Side-chain swaps in a minibinder against UPF0102 protein C4571_03005

The target was the UPF0102 protein C4571_03005 from the Parcubacteria group.

Target sequence: MLKTTSTDNLMKNGKEIGKSGEDLACEYLVKERYRILYRNYRQPWGEIDIITTSKDKTLVFIEVKAMRKLGNAAKEGFQPEDNLTKAKLLKTQRMCTMFVAKHPELIDEERGWRIDLIALTLEEKSVIINHYKNI

Starting binder sequence: DDEEFADFRLRLLFRAFPRFMPELPPGGNNFTLTLDDDGTVRVYDDDSPKPDAEKTLSPEELEELASQ

Predicted starting complex, target first:
Amino acid sequence: MLKTTSTDNLMKNGKEIGKSGEDLACEYLVKERYRILYRNYRQPWGEIDIITTSKDKTLVFIEVKAMRKLGNAAKEGFQPEDNLTKAKLLKTQRMCTMFVAKHPELIDEERGWRIDLIALTLEEKSVIINHYKNI
Amino acid sequence: DDEEFADFRLRLLFRAFPRFMPELPPGGNNFTLTLDDDGTVRVYDDDSPKPDAEKTLSPEELEELASQ
Repeated sequence: MLKTTSTDNLMKNGKEIGKSGEDLACEYLVKERYRILYRNYRQPWGEIDIITTSKDKTLVFIEVKAMRKLGNAAKEGFQPEDNLTKAKLLKTQRMCTMFVAKHPELIDEERGWRIDLIALTLEEKSVIINHYKNI
Repeated sequence: DDEEFADFRLRLLFRAFPRFMPELPPGGNNFTLTLDDDGTVRVYDDDSPKPDAEKTLSPEELEELASQ
């Protein structure tokens, strides 16, 4: 059994788990033959977690969401914020449209672009990865 | 402390997966990764009750991952 300490073996609060979740999402994407173009693409008006091209040359914008499952019930982070979730998707869509306008060389005419969600459900001993395409 | 222990185990799982499970089954959209107390990493595809891949990490391999 591995020892635990307060220093080298501890992950920091939720920020460190979110960053580690993004790393796992990138490893999943690479194994699925996506090419990572950008991570943490930020502009004053918003951000996109990962920008990729898929193996069929589609430009794919990836949002990563991690949720912790506590005890006997899963915690969902969007109960009363369902309207905020829709607003975030619209904001992401605008960010993607602006990116596409700025980078026409990355668009394959037949394949275009889409937005995907990679959802990570985190438990004590497991991670469930769900990839939702074209949200 | 339970949260800290769970975070540590997840970190080990995140680090073990790319090194010791290099291939995912083709075409899957849903995967479950587990790390058991005995150091065994398992990958399950599409809620299959049987793992698609598994590997029991040695204590040395676990210690190496923990030291990153």

All structures and changes in binding were computed, and none was checked by experiment.

The first mutant changed binder leucine 10 to valine and leucine 13 to phenylalanine, both in the first helix. Leu10 had rested on target Leu122, and Leu13 on target Ser126 and Val127. Following these swaps, the binder was predicted to bind more weakly, so the starting design remained the baseline. No reliable bound structure emerged. Valine may have been too short or phenylalanine too bulky.

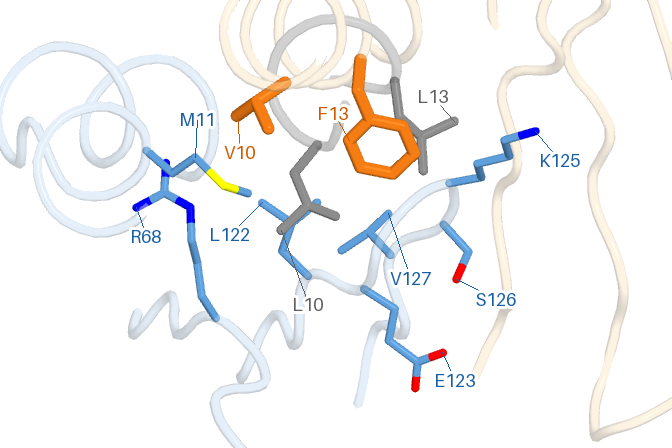
Leucine 10 to valine and leucine 13 to phenylalanine, with old side chains gray, new ones orange, and target residues, including Leu122, Ser126 and Val127, blue. Each close-up shows one of several predicted models, with close polar atoms joined by dashes; some don't hold up in repeat predictions, and the text doesn't count them.

The second mutant changed arginine 9 to glutamate, leucine 12 to methionine, leucine 13 to aspartate and leucine 24 to asparagine. In the binder's helix, Arg9 had touched target Lys125, Leu13 had touched target Ser126 and Val127, and Leu12 had no lasting partner. Its loop residue Leu24 had met target Tyr28 and Lys31. The variant showed a large loss of predicted affinity and was discarded. It could not be placed on the target with confidence, but trading hydrophobic contacts for charged or polar groups plausibly contributed.

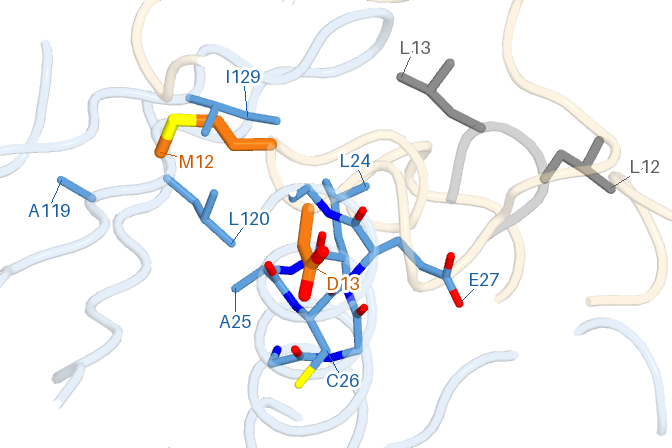
Leucine 13 to aspartate and leucine 12 to methionine, overlaid on the earlier pose, with target residues including Leu24, Tyr28 and Ile129.

A mutant with only arginine 9 to isoleucine was built from the baseline, replacing the side chain that lay against target Lys125. It was predicted to be much the weaker binder and was dropped. Its binding position was uncertain. This site may need a long, polar side chain, and β-branched isoleucine also suits a helix less well.

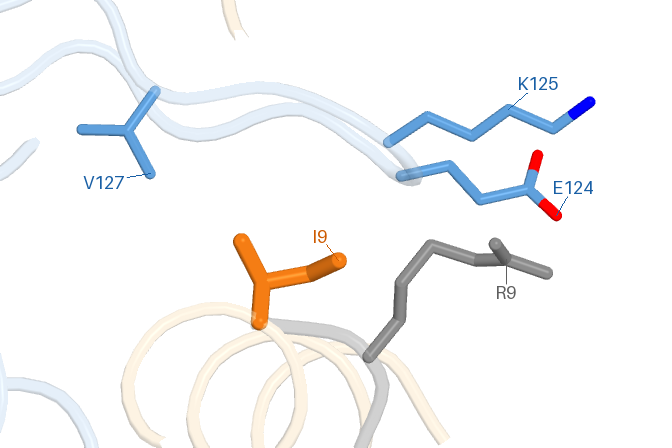
Arginine 9 to isoleucine, overlaid on the earlier pose, with target Glu124, Lys125 and Val127.

The next mutant combined phenylalanine 8 to methionine and proline 18 to histidine in the helix with phenylalanine 31 to isoleucine in the first strand. Binder Phe8 had no steady partner, Pro18 had touched target Glu27, and Phe31 had leaned on target Tyr28 while pairing backbones with target Ile129. Of the two designs, the better predicted binder was the mutant, which became the baseline.

The binder shifted on the target. Its His18 hydrogen-bonded to target Glu27, Ile31 kept the old contacts and added target Lys31, and Met8 stayed free. The new hydrogen bond or isoleucine's preference for strands may have helped, but no swap could be credited alone.

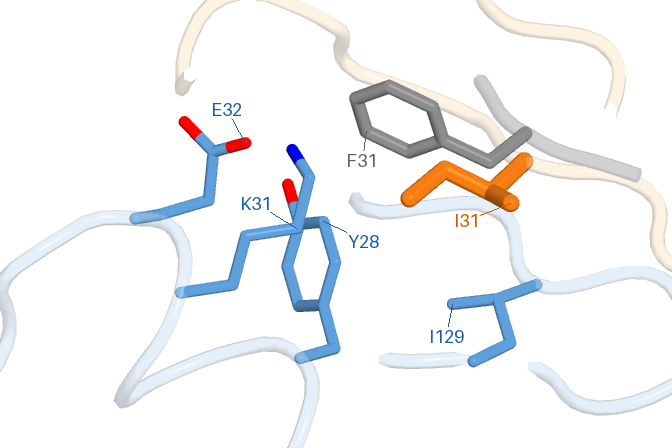
Phenylalanine 31 to isoleucine, with target Tyr28, Lys31, Glu32 and Ile129.

Proline 26 to threonine altered a binder loop residue that had rested on target Glu32 and Arg33. Following this swap, the binder was expected to bind more weakly, and proline was retained. Thr26 only grazed target Glu32, and the binder moved, losing helix contacts with target Tyr28, Lys125 and Ile129 while gaining others. A nonpolar side chain probably seated this loop better.

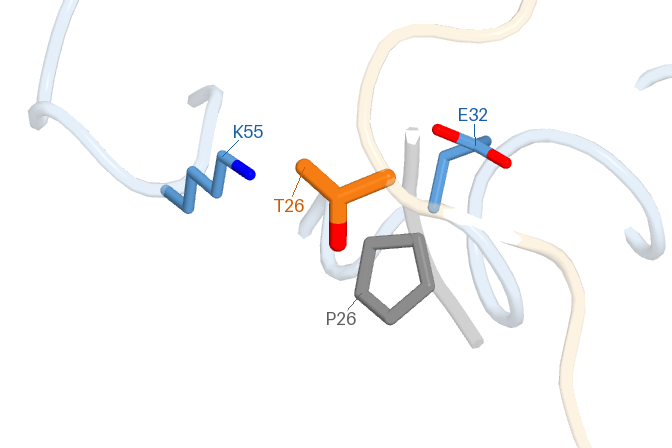
Proline 26 to threonine, with the old binder overlaid on the new pose, beside target Glu32 and Lys55.

Another mutant changed glutamate 4 to aspartate, arginine 11 to leucine, arginine 15 to asparagine and methionine 21 to leucine, all in the first helix. Binder Glu4 and Arg15 had no persistent contacts, Arg11 had brushed target Glu16, and Met21 had lain across target Glu27, Tyr28 and Lys31. The variant gave a predicted affinity gain and became the baseline. Binder Leu11 now met target Thr7, Leu21 kept methionine's partners, and Asp4 and Asn15 stayed clear. Added nonpolar contact or a less flexible side chain at position 21 could have contributed, though the effects were not separated.

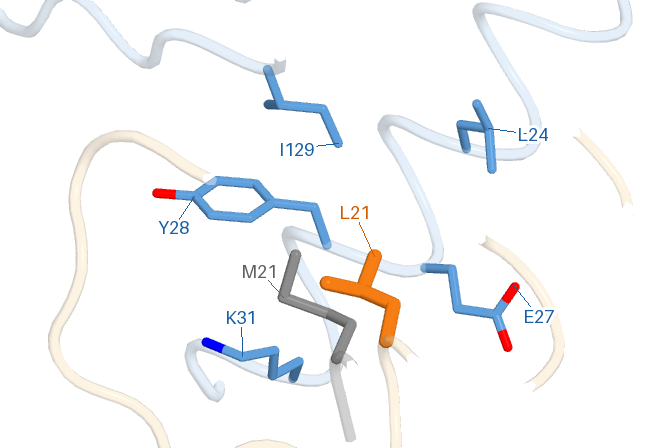
Methionine 21 to leucine, with target residues including Glu27, Tyr28 and Lys31.

Asparagine 29 to phenylalanine was then paired with serine 67 to methionine. Binder Asn29, in the loop, had shared a backbone hydrogen bond with target His131, while Ser67, in the second helix, had skimmed target Leu2 and Lys3. The mutant was computed to be a far weaker binder than the baseline and was set aside. Phe29 kept the bond and reached target Lys133, and Met67 grazed target Thr4. However, binder Asn30 lost its packing with target Asn130, and binder Ile31 with target Lys31, so the ring may have disturbed the adjoining strand.

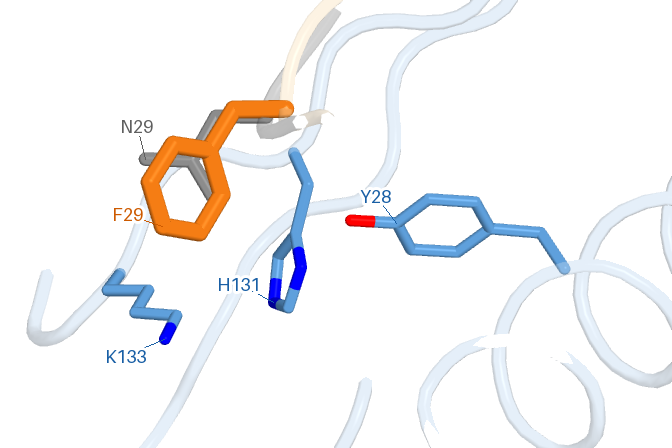
Asparagine 29 to phenylalanine, with target Tyr28, His131 and Lys133.

The following mutant carried phenylalanine 17 to leucine and proline 26 to valine. Binder Phe17 had reached from the helix to target Leu24, Val127 and Ile129, and Pro26 had touched target Glu32. Of baseline and mutant, neither was clearly the better predicted binder, so the baseline stood. Leu17 covered the same hydrophobic patch, and Val26 met target Glu32 and Arg33. Valine resembles threonine without the hydroxyl, which supported a nonpolar preference at position 26.

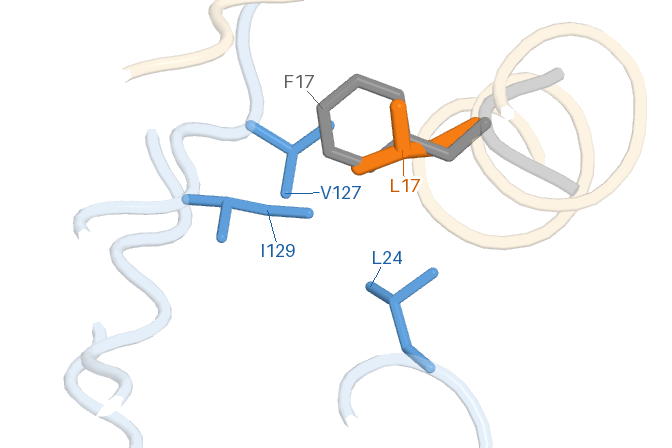
Phenylalanine 17 to leucine in the double mutant, with target Leu24, Val127 and Ile129.

Phenylalanine 17 to leucine was also tried alone, taking the ring away from target Leu24, Val127 and Ile129. Following this swap, the binder was predicted to bind about as strongly as before, and the baseline was unchanged. Leucine reached the same residues, suggesting that the patch did not require an aromatic partner.

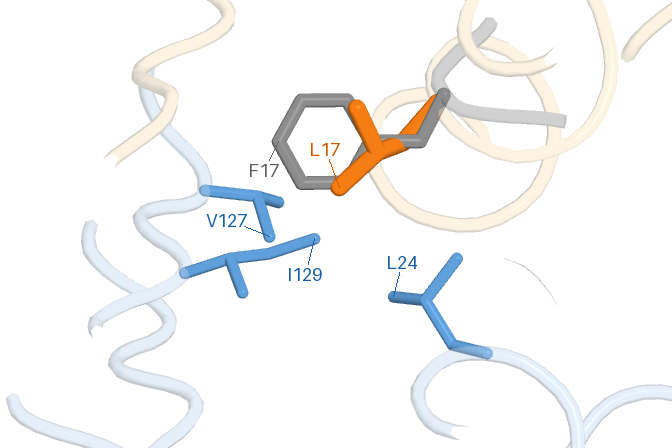
Phenylalanine 17 to leucine alone, with target Leu24, Val127 and Ile129.

Next came leucine 13 to methionine with leucine 24 to tryptophan. Binder Leu13 had lain along target Lys125, Ser126 and Val127, and binder Leu24 against target Lys31. The mutant showed a steep predicted affinity loss and was not kept. Trp24 added packing with target Tyr28 and a hydrogen bond to target Glu32, but the binder shifted. Its Met13 missed target Lys125, and its Phe14 left target Ser20 and Leu122. Making room for tryptophan may have unseated the helix, although methionine could share the blame.

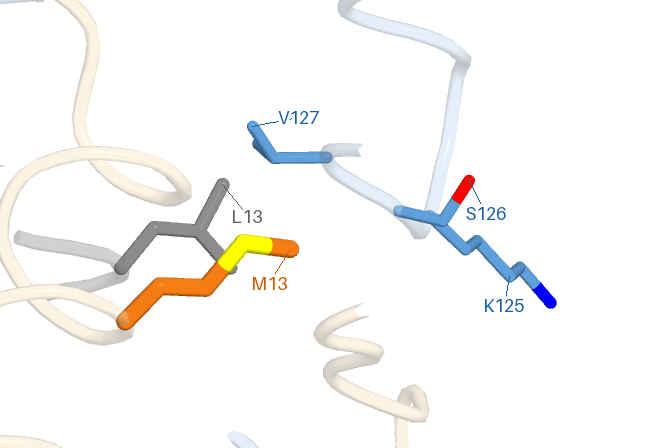
Leucine 13 to methionine, with the old binder overlaid on the new pose, beside target Lys125, Ser126 and Val127.

A serine 58 to threonine mutant was built from the baseline, at a binder loop position with no regular target contact. It was predicted to be neither appreciably stronger nor weaker and was not adopted. Thr58 also stayed off the target, so its extra methyl group probably mattered little.

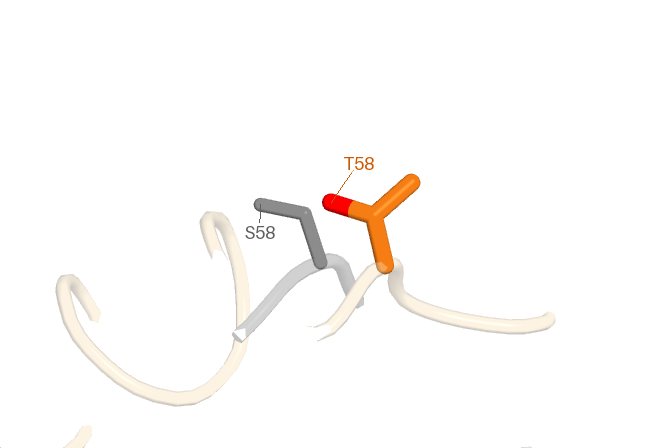
Serine 58 to threonine, with no target residue near enough to draw.

Phenylalanine 17 to leucine was then combined with glycine 28 to alanine. Binder Phe17 had covered target Leu24, Val127 and Ile129, while the backbone of loop residue Gly28 had hydrogen-bonded to target Tyr28. Of the two designs, the better modelled binder was the mutant, and both swaps entered the baseline.

The backbone of binder Ala28 now bonded to target Glu32 as well, and binder Asn30 hydrogen-bonded to target Asn130. Since Leu17 alone had been neutral, alanine was the likely source of the gain, perhaps because it stiffened the loop in a shape suited to these bonds.

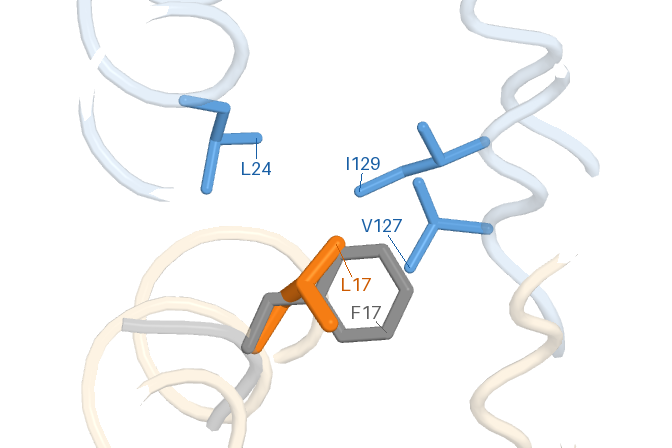
Phenylalanine 17 to leucine in the mutant carrying Ala28, with target Leu24, Val127 and Ile129.

Aspartate 45 to glutamine changed a residue in the binder's second strand that had no stable contact with the target. Following this swap, the binder was predicted to bind more strongly and became the baseline. Gln45 formed a hydrogen bond to target Lys31. The longer side chain apparently spanned a gap that aspartate, despite its complementary charge, could not.

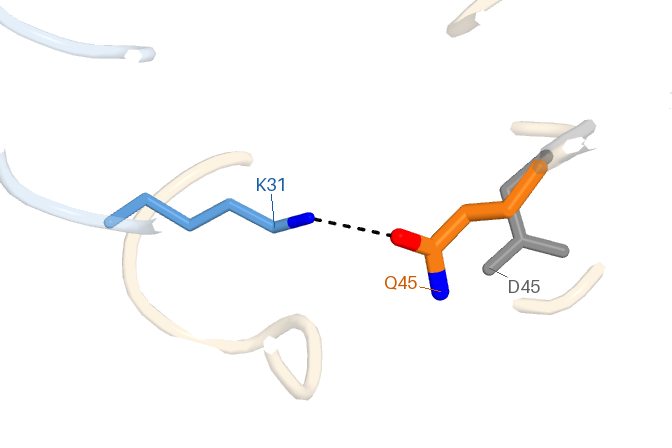
Aspartate 45 to glutamine, with target Lys31.

A loop mutant changed leucine 24 to glutamine and proline 25 to leucine. Both binder residues had engaged target Lys31, Leu24 by packing and Pro25 through a backbone hydrogen bond. The result was a large predicted affinity loss, and the baseline stayed. Gln24 turned to target Arg33, while Leu25 met target Tyr28, Lys31 and Glu32 and still made a backbone bond. Meanwhile binder His18 lost target Asp23 and Leu24, and binder Leu21 lost target Glu27. The altered loop may have loosened the end of the helix.

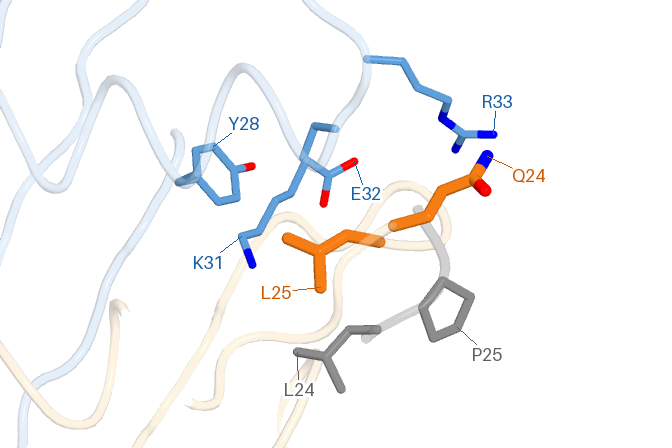
Leucine 24 to glutamine and proline 25 to leucine, with target Tyr28, Lys31, Glu32 and Arg33.

Another mutant built from the baseline carried alanine 6 to glutamate, leucine 10 to isoleucine, leucine 17 to lysine and aspartate 37 to asparagine. In the binder's helix, Ala6 had grazed target Arg68, Leu10 had rested on it, and Leu17 had covered the hydrophobic patch. Binder Asp37, in a loop, had formed a salt bridge with target Lys125. The mutant was predicted to be by far the weaker binder and was rejected. No dependable complex was obtained. Burying lysine among hydrophobic residues and removing the salt bridge were both plausible causes.

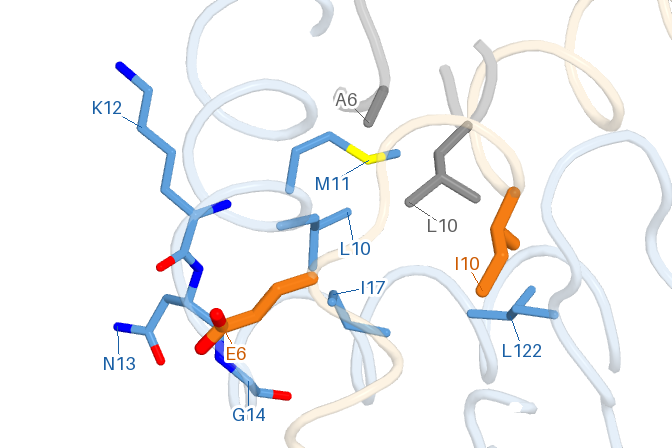
Leucine 10 to isoleucine and alanine 6 to glutamate, overlaid on the earlier pose, with target residues including Met11, Ile17 and Leu122.

Alanine 6 to glutamate was then made alone, where the binder had lightly touched target Arg68. Of baseline and mutant, neither was the clearly better predicted binder, and alanine stayed. Glu6 also barely reached target Arg68 despite its opposite charge. The previous loss therefore probably involved the other swaps.

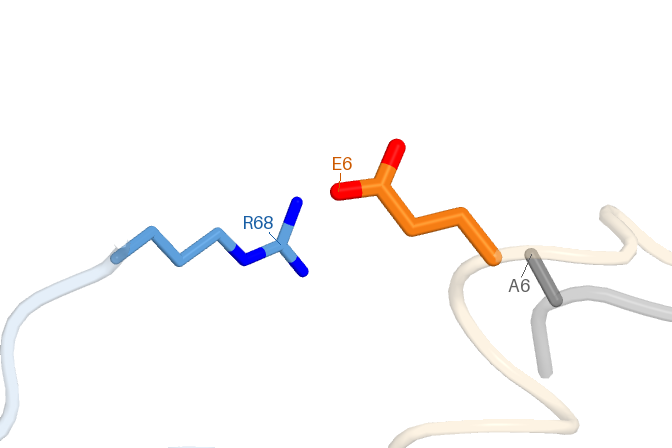
Alanine 6 to glutamate, with target Arg68.

The best design overall was the baseline established by aspartate 45 to glutamine, which was predicted to bind far better than the starting design. It carried Asp4, Met8, Leu11, Asn15, Leu17, His18, Leu21, Ala28, Ile31 and Gln45.

Final binder sequence: DDEDFADMRLLLLFNALHRFLPELPPGANNITLTLDDDGTVRVYQDDSPKPDAEKTLSPEELEELASQ

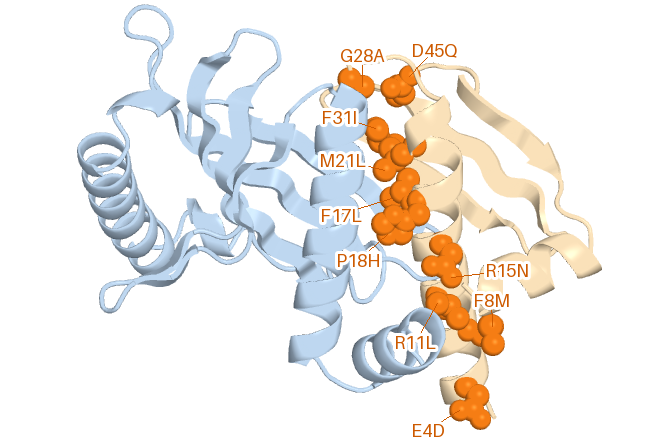
The whole final complex, with the target pale blue, the binder pale orange, and side chains that differ from the start as orange spheres.

The predictions favored a binder that joined backbone pairing with a hydrophobic helix face. Binder residues 29, 31, 33 and 35 paired with the backbone of target His131, Ile129, Val127 and Lys125, respectively. Alongside them, binder Leu13, Phe14 and either leucine or phenylalanine at 17 covered the patch around target Leu24 and Val127. Binder Leu10 met target Arg68, while Leu21 and Ile31 lay against target Tyr28 and Lys31.

Around this core, they favored polar groups long enough to reach a partner: binder Arg9 to the backbone of target Glu124, His18 beside target Glu27, Asp37 to target Lys125, and Gln45 to target Lys31. The preferred binder loop held Leu24, Pro25, proline or valine at 26, and alanine at 28. The predictions argued against isoleucine at 9 and threonine at 26. Less certainly, because those swaps came in groups, they also disfavored charge at 13 or 17, β-branching at 10, replacing Leu13 or Leu24, and a large ring at 29. New local contacts did not pay off in the mutants where the neighboring helix or strand lost its fit.